# Editing a Nanobody Against a ROK Family Domain Protein

## The surface and the starting design

The surface covered by this binder combines an exposed helical face, rich in charged and polar side chains, with a neighboring loop and strand that offer backbone and nonpolar groups. It belongs to a ROK family domain protein from Oscillatoriaceae; the ROK family includes bacterial sugar kinases and transcriptional repressors.

Target sequence: MASGPYIAQQVRQSLTEQSQQGEIIRNLVNHQLDNITAQIVSQAANEGDELCQNAIKLAGWAIGVGIGNTANLINPQRFILGGGVTKAGDLFWHQVRQISRQTALPEVDFEIVPAQLGDEAPLWGAVALAETALEN

The binder is a nanobody, a single antibody domain that makes contact mainly through three loops, CDR1, CDR2 and CDR3. Residues are numbered sequentially along each chain, not by an antibody scheme.

Starting nanobody sequence: QVKLEESGGGLVQAGGSLRLSCAASGSTSSISEMGWFRQAPGKEREFVADIYLSSGSTYYADSVKGRFTIYRDNYKNTVYLQMNSLKPEDTAVYYCNAAREYKVKRYWGQGTQVTVSS

Computed backbone of the complex, before any changes:
């Protein structure tokens, strides 16, 4: 599962293994790697940190493939994506939508929306006939 | 609902430049991104470039990075694709496309032919 804590963990692991990379994110957290969050990874990526950009692209790719394959199987109207991963910024959301569209059949159409409850739960749901339950 | 009108395609020699334009009209208030795909004969349609209209953030396929630039006008209803250092493998029909916020399905233009001769 690609989530906000997972993105932060992957970046922390990469920084530990590659001491010559991630200068922007190291400075943003004052070299306290335990303070890294998905939001801080996104901020560093926007400032040009390539390690953070790649971490976000990989997470978005994994989620996008999963969404696209699920859409092909059950043809839902909407996926609801929650948790800390939703704070990974425009690069993440672009990657998720791009990869899900590339993976899904052209005839399948759906939305990918952030959960209304913010970071309370990571989820992705498929609803063919439950629009009133998901539209609020 | 949304109409996309492309222009600027044509024949150009390798190393040359072209600028494609795409104007969106109709129900455009919720359009959140616009971009370009291309399709060469016998191949699948492939992503070229994308821009988010509010933030201006841009994304490019690796094959065009550094040579192509997507940008928008001040009113965010027209996007452009500046194509420099063109190669014969860039020959394709270029399709403008747009998406509404949160939707993965895109509106498509009719396409404009770009032909790069060696």
């Amino acid at each position: 599962m690609a989530s906000g804590p997972y993105i932060a963990q992957q970046v922390r692991q990469s920084l530990t293994e590659q001491s010559q990379q991630g200068e922007i994110i190291r400075n943003l957290v004052n070299h306290q790697l335990d303070n890294i969050t998905a939001q801080i990874v996104s901020q560093a990526a926007n400032e040009g940190d390539e390690l953070c950009q790649n971490a976000i692209k990989l997470a978005g790719w994994a989620i996008g493939v999963g969404i696209g394959n699920t859409a092909n199987l059950i043809n839902p109207q909407r996926f609801i994506l929650g948790g800390g991963v939703t704070k990974a910024g425009d690069l993440f959301w672009h990657q998720v939508r791009q990869i899900s569209r590339q993976t899904a059949l052209p005839e399948v159409d759906f939305e990918i929306v952030p959960a209304q409850l913010g970071d309370e739960a990571p989820l992705w749901g498929a609803v063919a006939l439950a629009e009133t339950a998901l539209e609020n | 609902q949304v109409k996309l009108e492309e222009s600027g395609g044509g024949l150009v020699q390798a190393g040359g430049s072209l600028r494609l334009s795409c104007a969106a009209s109709g129900s455009t208030s919720s359009i959140s991104e616009m971009g370009w795909f291309r399709q060469a004969p016998g191949k699948e349609r492939e992503f070229v470039a994308d821009i988010y209209l509010s933030s201006g953030s841009t994304y490019y396929a690796d094959s065009v990075k550094g040579r192509f630039t997507i940008y928008r006008d001040n009113y965010k209803n027209t996007v452009y694709l500046q194509m420099n250092s063109l190669k014969p493998e860039d020959t394709a029909v270029y399709y403008c496309n747009a998406a509404r916020e949160y939707k993965v399905k895109r509106y498509w233009g009719q396409g404009t032919q770009v032909t790069v001769s060696s």

On the target, D90, L91, H94, R97, Q98 and R101 lie in helices. D109 and F110 are in a loop that leads into the strand residues E111, I112, V113 and P114.

In the starting design, CDR2 covered the first part of the helical face. The binder's Y59 lay against L91 and H94 and hydrogen-bonded to the backbone of L91, Y52 and D50 met H94, and S55 hydrogen-bonded to D90. From CDR1, E33 formed a salt bridge with R97. CDR3 ran beside the loop and strand: Y102 and V104 paired backbone to backbone with I112 and F110, while K103 formed a salt bridge with D109.

Structures and outcomes alike were computed, with the effects judged from modelled interfaces and not from experiments. Each round began from the best design so far, called the reference, and its edits were carried forward only if the new design was predicted to bind better.

## Round 1: K103S

K103S, in CDR3, was predicted to bind about as well as the reference, so K103 stayed. The lysine had formed a salt bridge with the target's D109 and lain against E111. The shorter, uncharged serine made only slight contact with R97, D109, F110 and E111. Elsewhere, the binder's S57 gained a hydrogen bond to D90, and V104 came up against R97. These new contacts may have offset the lost salt bridge.

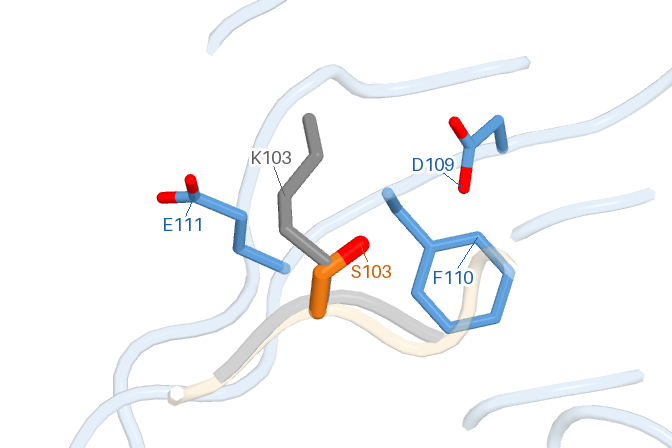
Close-up of K103S with target residues D109, F110 and E111; the old side chain is gray, the new one orange and the target's residues blue. Dashes in these pictures mark polar contacts in a single prediction; the text counts only contacts that most of the models share.

## Round 2: S54D and V104T

Together, S54D in CDR2 and V104T in CDR3 left predicted binding about level with the reference, and neither was kept. Position 54 had no steady target contact as serine or as aspartate. At 104, threonine preserved the backbone pairing with F110 and the contact with F110 and I112, while adding hydrogen bonds to R101 and to the backbone of F110. Threonine is close to valine in size but carries a hydroxyl, which probably explains how it kept the old contacts and added polar ones. Those additions brought no predicted gain overall.

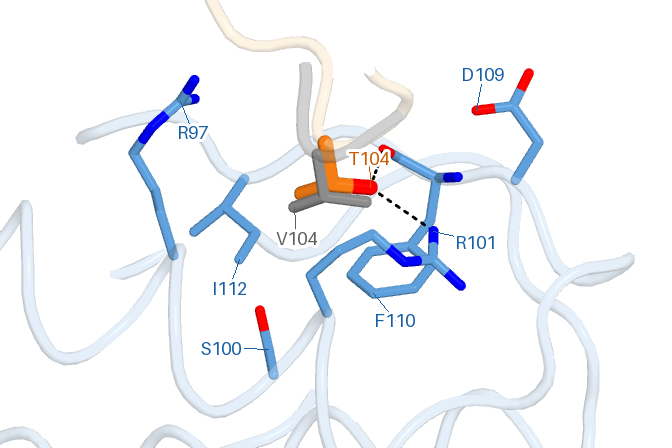
Close-up of V104T with target residues R97, S100, R101, D109, F110 and I112.

## Round 3: E33I, D50H, Y59F and K103S

This four-edit combination, E33I in CDR1, D50H and Y59F in CDR2, and K103S in CDR3, was predicted to bind better than the reference. All four edits were carried forward.

On paper, much was given up. I33 lost the salt bridge with R97 and only brushed that residue. H50 no longer had the hydrogen bond to H94 that D50 had made. S103 again lacked the salt bridge with D109. F59, without tyrosine's hydroxyl, lost the hydrogen bond to the backbone of L91, but its ring lay against D90, L91 and H94. Nearby, S57 gained a hydrogen bond to D90 and closer contact with it.

The contacts alone do not explain the predicted improvement, and because the edits came together, none can be credited separately.

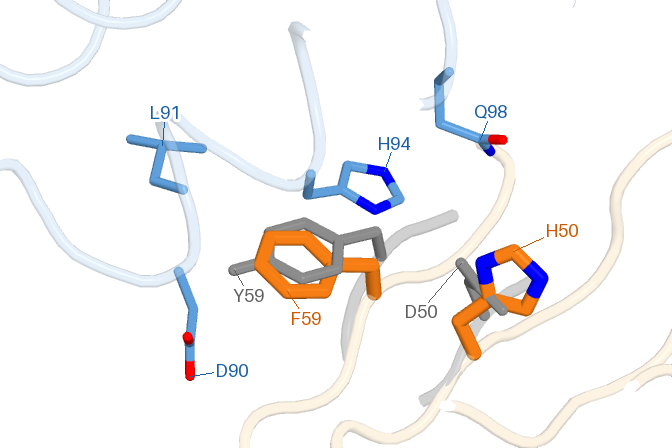
Close-up of Y59F and D50H with target residues D90, L91, H94 and Q98.

## Round 4: F59H

F59H, a single edit in CDR2, was predicted to bind far worse, and F59 remained in the reference. The phenylalanine had covered D90, L91 and H94. With histidine, the model no longer placed the binder reliably, so no replacement contacts can be read. Histidine is also aromatic, but it is smaller and more polar, and probably a poorer match for a site where the ring's nonpolar surface does the work.

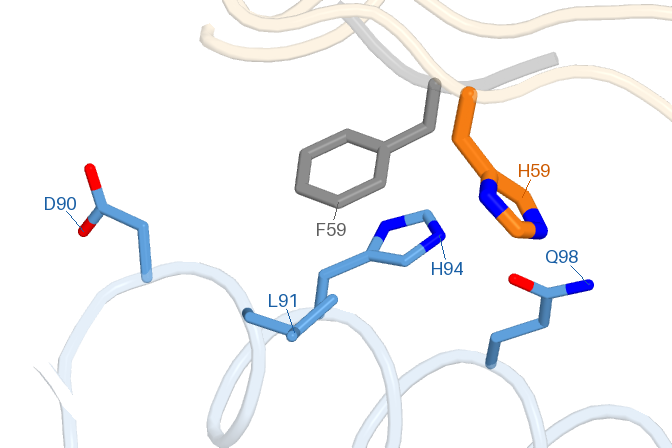
Close-up of F59H with target residues D90, L91, H94 and Q98.

## Round 5: Y52F and S103T

The pair Y52F, in CDR2, and S103T, in CDR3, was predicted to bind far worse than the reference and was dropped. Y52 had rested against H94, while S103 had made only light contact with R97, F110 and E111. Neither new side chain had a dependable modelled position. Both changes are small: one removes a hydroxyl, the other adds a methyl group. The earlier contacts do not show why the prediction fell so far, or which edit was responsible.

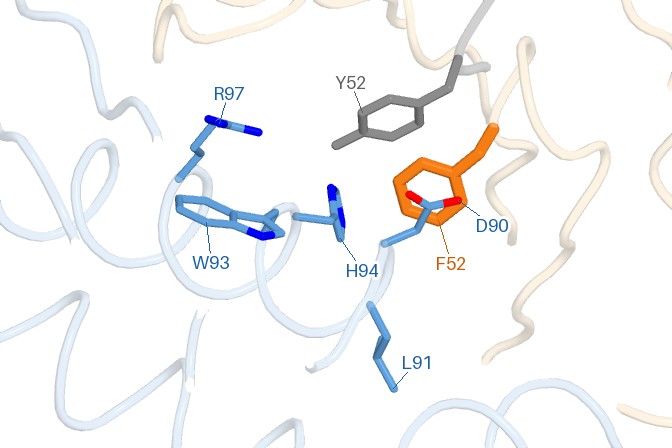
Close-up of Y52F with target residues D90, L91, W93, H94 and R97.

## Round 6: S57R

S57R, alone in CDR2, was predicted to bind far worse, so the serine stayed. S57 had hydrogen-bonded to D90 and sat closely against it. An arginine might seem attractive beside an acidic residue, but the model gave no trustworthy placement for it. The likeliest reason is size: arginine is much longer and bulkier than the serine that had fitted there.

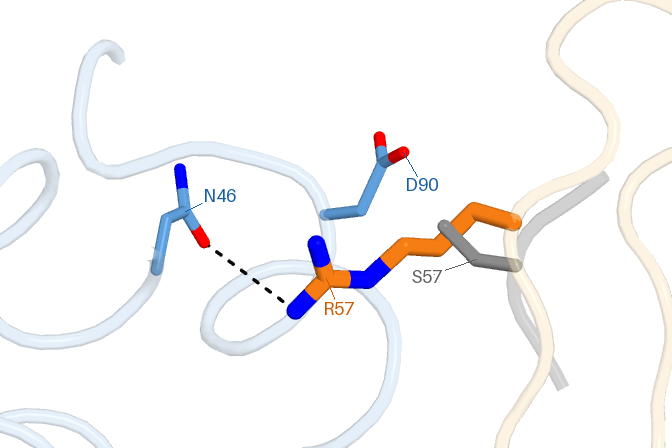
Close-up of S57R with target residues N46 and D90.

## Round 7: S32D and S54G

S32D in CDR1 and S54G in CDR2 were together predicted to bind better than the reference, and both were carried forward. S32 had made no steady contact, whereas D32 formed a salt bridge with R97. Position 54 touched nothing consistently before or after. In CDR3, the backbones of R100 and S103 also gained hydrogen bonds to R97. The pairing of opposite charges between D32 and R97 is a plausible source of the gain, although glycine's share was not isolated.

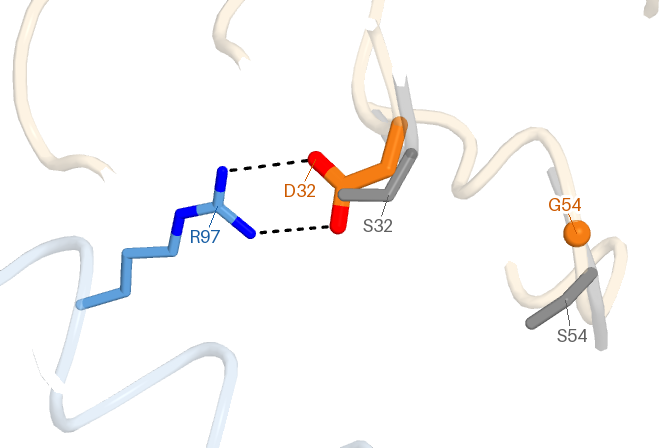
Close-up of S32D and S54G with target residue R97.

## Round 8: S55T

S55T, a single CDR2 edit, was predicted to bind better and joined the reference. S55 had hydrogen-bonded to D90. T55 kept that bond and also lay against the same residue. Threonine has serine's hydroxyl plus a methyl group, so the gain probably reflects extra contact without loss of the polar one.

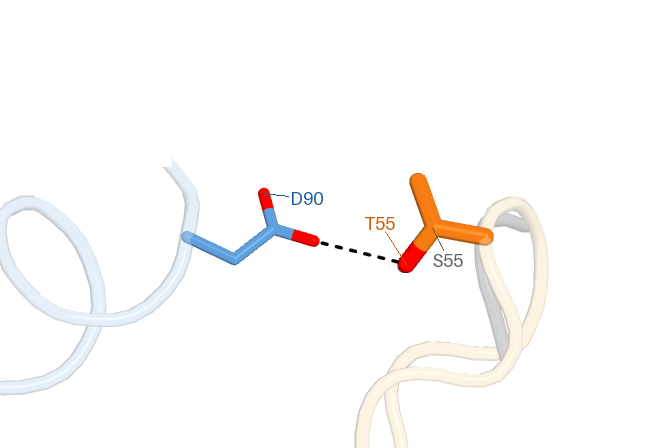
Close-up of S55T with target residue D90.

## Round 9: T55G, F59Y, Y102Q and K105R

The set of T55G and F59Y in CDR2 with Y102Q and K105R in CDR3 was predicted to bind far worse than the reference, and none was kept. Before the edits, T55 bonded to D90, F59 covered D90, L91 and H94, Y102 paired with the I112 backbone while its side chain met V113 and P114, and K105 lay against D109. Afterward, none of the four new residues could be placed with confidence.

Glycine has no side chain to reach D90, and glutamine lacks tyrosine's aromatic ring, so either loss may have contributed. The round cannot separate them.

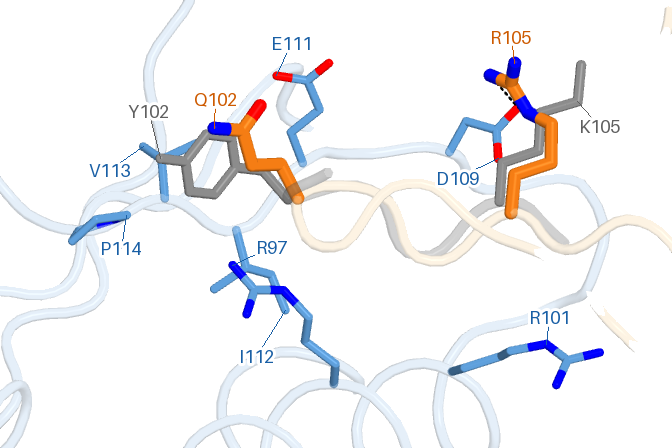
Close-up of Y102Q and K105R with target residues R97, R101, D109, E111, I112, V113 and P114.

## Round 10: F59I

F59I was predicted to bind far worse than the reference, and F59 again stayed. The edit replaced the ring that lay over D90, L91 and H94, and the model lost a reliable position for the binder. Isoleucine is nonpolar, as phenylalanine is, but smaller and without a flat aromatic face. Greasiness alone, it seems, was not enough here.

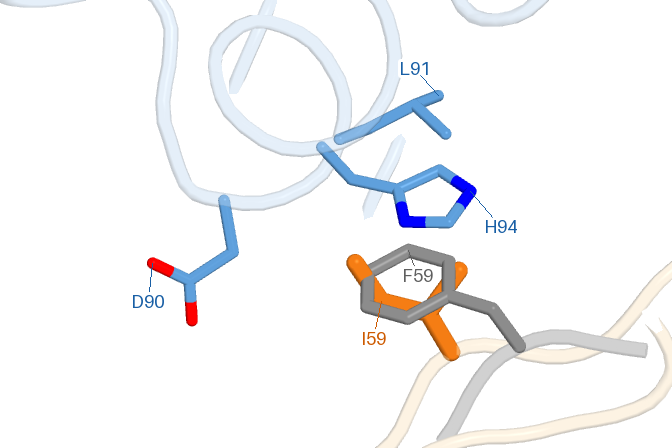
Close-up of F59I with target residues D90, L91 and H94.

## Round 11: F59L and V104P

With F59L in CDR2 and V104P in CDR3, the design was predicted to bind far worse, and both edits were discarded. F59 had its usual contacts with D90, L91 and H94. V104 touched R101, D109, F110 and I112 and paired through its backbone with F110. Neither replacement was confidently placed. Proline restricts the backbone and suits such pairing poorly, which may have mattered, but the change at 59 prevents a firm assignment.

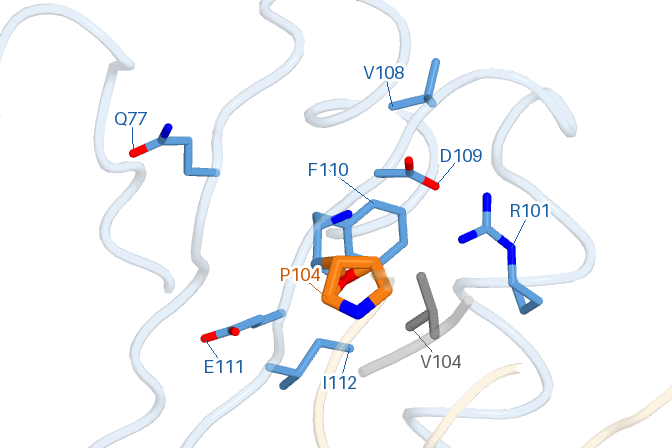
Close-up of V104P with target residues Q77, R101, V108, D109, F110, E111 and I112.

## Round 12: Y52F and A99P

Y52F in CDR2, this time with A99P in CDR3, was predicted to bind far worse than the reference, which was left unchanged. Y52 had rested against H94, and A99 had only grazed R97. Both new residues lacked a dependable modelled position. Proline's rigidity could have disturbed CDR3, but the former contacts do not settle which edit did the damage.

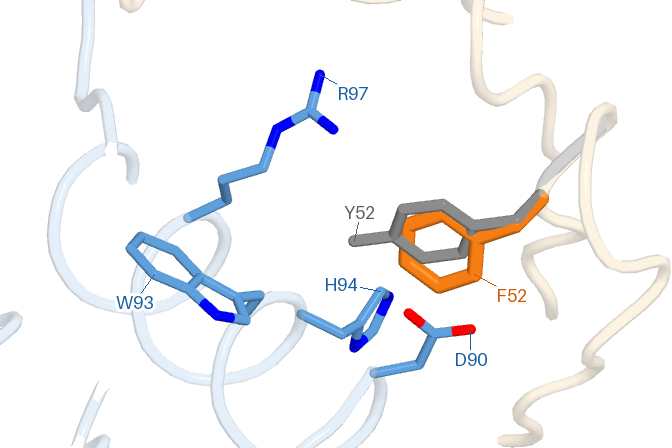
Close-up of Y52F, with the variant laid onto the earlier design's pose, and target residues D90, W93, H94 and R97.

## Round 13: S57V and A99G

S57V in CDR2 and A99G in CDR3 together were predicted to bind far worse, so S57 and A99 stayed. This time the contacts could be read. V57 only skimmed D90 and lost serine's hydrogen bond, while G99 made no steady contact.

The changes spread further. The salt bridge from D32 to R97, the contact of H50 with H94 and the hydrogen bond from T55 to D90 all disappeared. New salt bridges joined the binder's D62 to K57 and its E101 to R97, and Y102 moved against R97. Valine cannot replace the hydroxyl's hydrogen bond, a likely part of the loss, though A99G may have contributed.

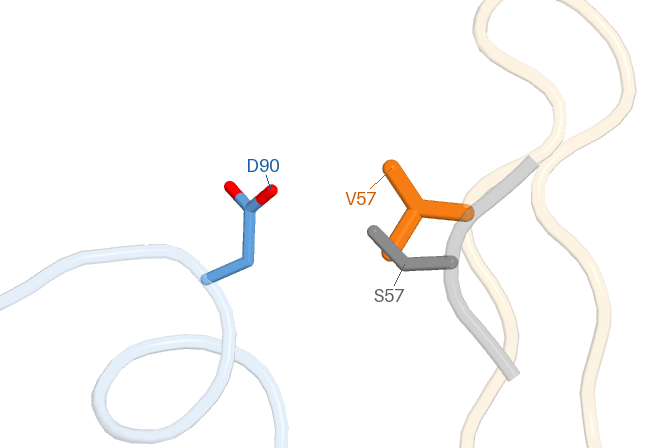
Close-up of S57V with target residue D90.

## Round 14: Y52E, F59L, Y102T and S103D

The combination of Y52E, F59L, Y102T and S103D was predicted to bind far worse than the reference, and all four were dropped. It removed three aromatic rings: Y52 from H94, F59 from D90, L91 and H94, and Y102 from V113 and P114. S103 had been hydrogen-bonded to R97 through its backbone. No new residue was placed reliably. Losing so much aromatic surface probably hurt, but the individual effects cannot be separated.

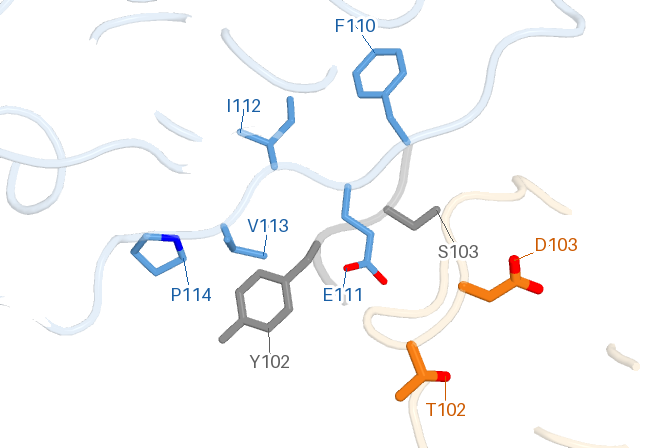
Close-up of Y102T and S103D, with the variant laid onto the earlier design's pose, and target residues F110, E111, I112, V113 and P114.

## Round 15: A99M

A99M, a single CDR3 edit, was predicted to bind better than the reference and was carried forward. A99 had only grazed R97; M99 lightly touched both R97 and Q98. Meanwhile, V104 lost its contact with D109. Methionine's longer side chain may account for the added reach, but such modest contacts do not fully explain the improvement.

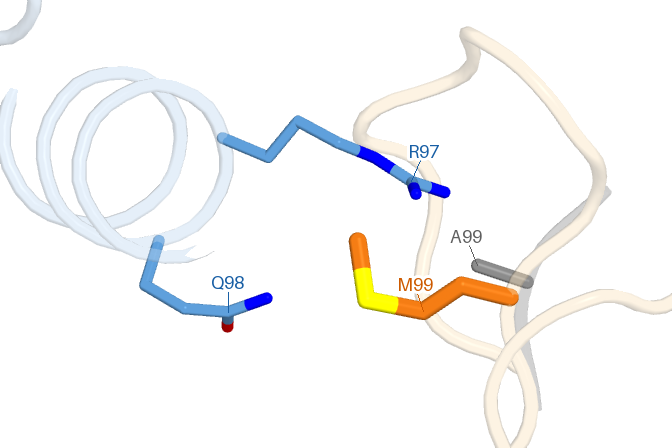
Close-up of A99M with target residues R97 and Q98.

## Round 16: F59L and S103G

F59L in CDR2 and S103G in CDR3 were together predicted to bind far worse, and neither was adopted. F59 had covered D90, L91 and H94, while S103 had used its backbone to hydrogen-bond to R97. The model placed neither substitute with confidence. Leucine lacks the aromatic ring, a plausible cause, although glycine's added flexibility cannot be excluded.

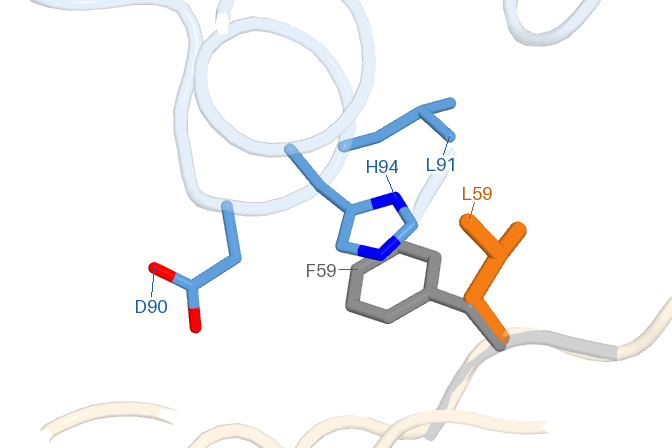
Close-up of F59L, with the variant laid onto the earlier design's pose, and target residues D90, L91 and H94.

## Round 17: Y52T, F59L, Y102L and S103Q

Y52T, F59L, Y102L and S103Q together were predicted to bind far worse than the reference, which kept all four original residues. In that reference, Y52 touched D90 and H94 and hydrogen-bonded to the backbone of H94. F59 and Y102 held their familiar places, and S103 kept its backbone bond to R97. None of the new residues had a reliable position. The shared loss of aromatic rings is again a reasonable suspect, not an isolated cause.

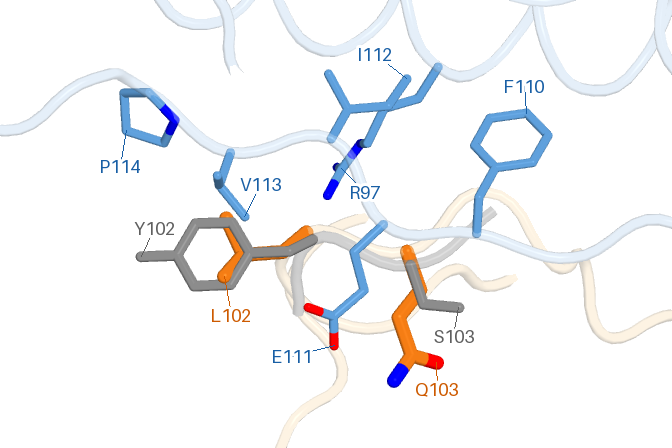
Close-up of Y102L and S103Q with target residues R97, F110, E111, I112, V113 and P114.

## Round 18: R100Y and E101Y

R100Y and E101Y, neighbors in CDR3, were together predicted to bind far worse, and the reference stood. Yet the listed contacts hardly changed: residue 100 still hydrogen-bonded to R97 through its backbone, and residue 101 still made slight contact with R97. Those contacts do not explain the drop. The pair did remove one positive and one negative charge, but whether that mattered is unclear.

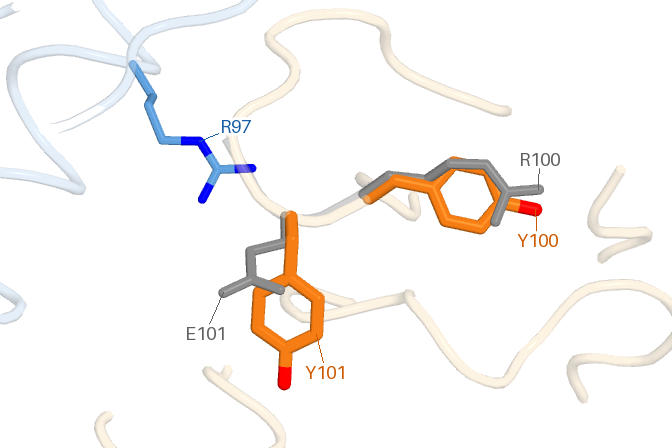
Close-up of R100Y and E101Y with target residue R97.

## The final design

The best design was the one reached with A99M. Relative to the start it carried S32D, E33I, D50H, S54G, S55T, Y59F, A99M and K103S, and it was predicted to bind far better.

Final nanobody sequence: QVKLEESGGGLVQAGGSLRLSCAASGSTSSIDIMGWFRQAPGKEREFVAHIYLGTGSTFYADSVKGRFTIYRDNYKNTVYLQMNSLKPEDTAVYYCNAMREYSVKRYWGQGTQVTVSS

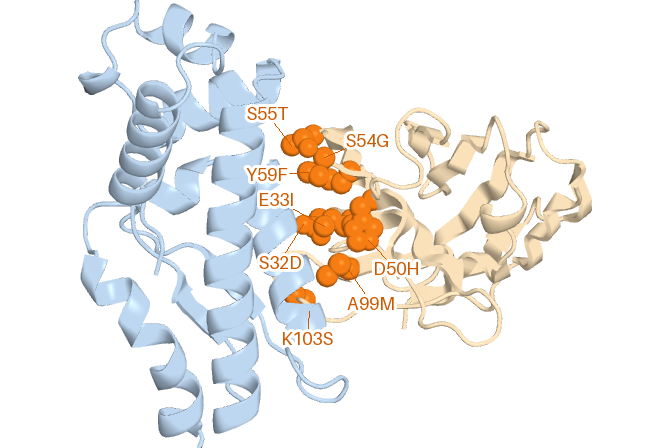
The whole final complex, with the target pale blue, the binder pale orange and the side chains that differ from the start shown as orange spheres.

## What this target wants from a binder

The predictions favor a CDR2 that meets D90, L91 and H94 with one broad aromatic ring and small hydroxyl-bearing side chains. Position 59 is the clearest case. Phenylalanine served well, and the starting tyrosine was workable, but histidine and isoleucine were each predicted far worse on their own. Leucine appeared only in combinations that were also predicted far worse. Beside it, serine suits 57: arginine alone was strongly disfavored, as was valine paired with A99G. Threonine at 55 was favored over serine, with its hydroxyl and its extra methyl group both meeting D90.

R97 appears to welcome a negative charge from CDR1. D32 supplied one in an improved design, though S54G came with it. Acidity near R97 is not a complete rule, since the improved combination in round 3 had lost E33.

In CDR3, the predictions favor keeping the backbone pairing of Y102 with I112 and V104 with F110. Tyrosine at 102 also offers a ring to V113 and P114; its replacements were tested only in company. At 104, valine served well and threonine was tolerated alongside S54D, while proline is best avoided, with the caution that it was tried only with F59L. Methionine at 99 was favored over alanine. At 103, serine did about as well as lysine when tested alone, so a salt bridge with D109 does not seem essential.

Some advice must stay tentative. Keeping Y52, R100 and E101 is the safer course, because every combination that changed them was predicted far worse, but none was changed alone. The broader lesson is to preserve the aromatic contacts and the CDR3 backbone pairing, add charge where it meets its opposite, and avoid bulk beside D90 at position 57.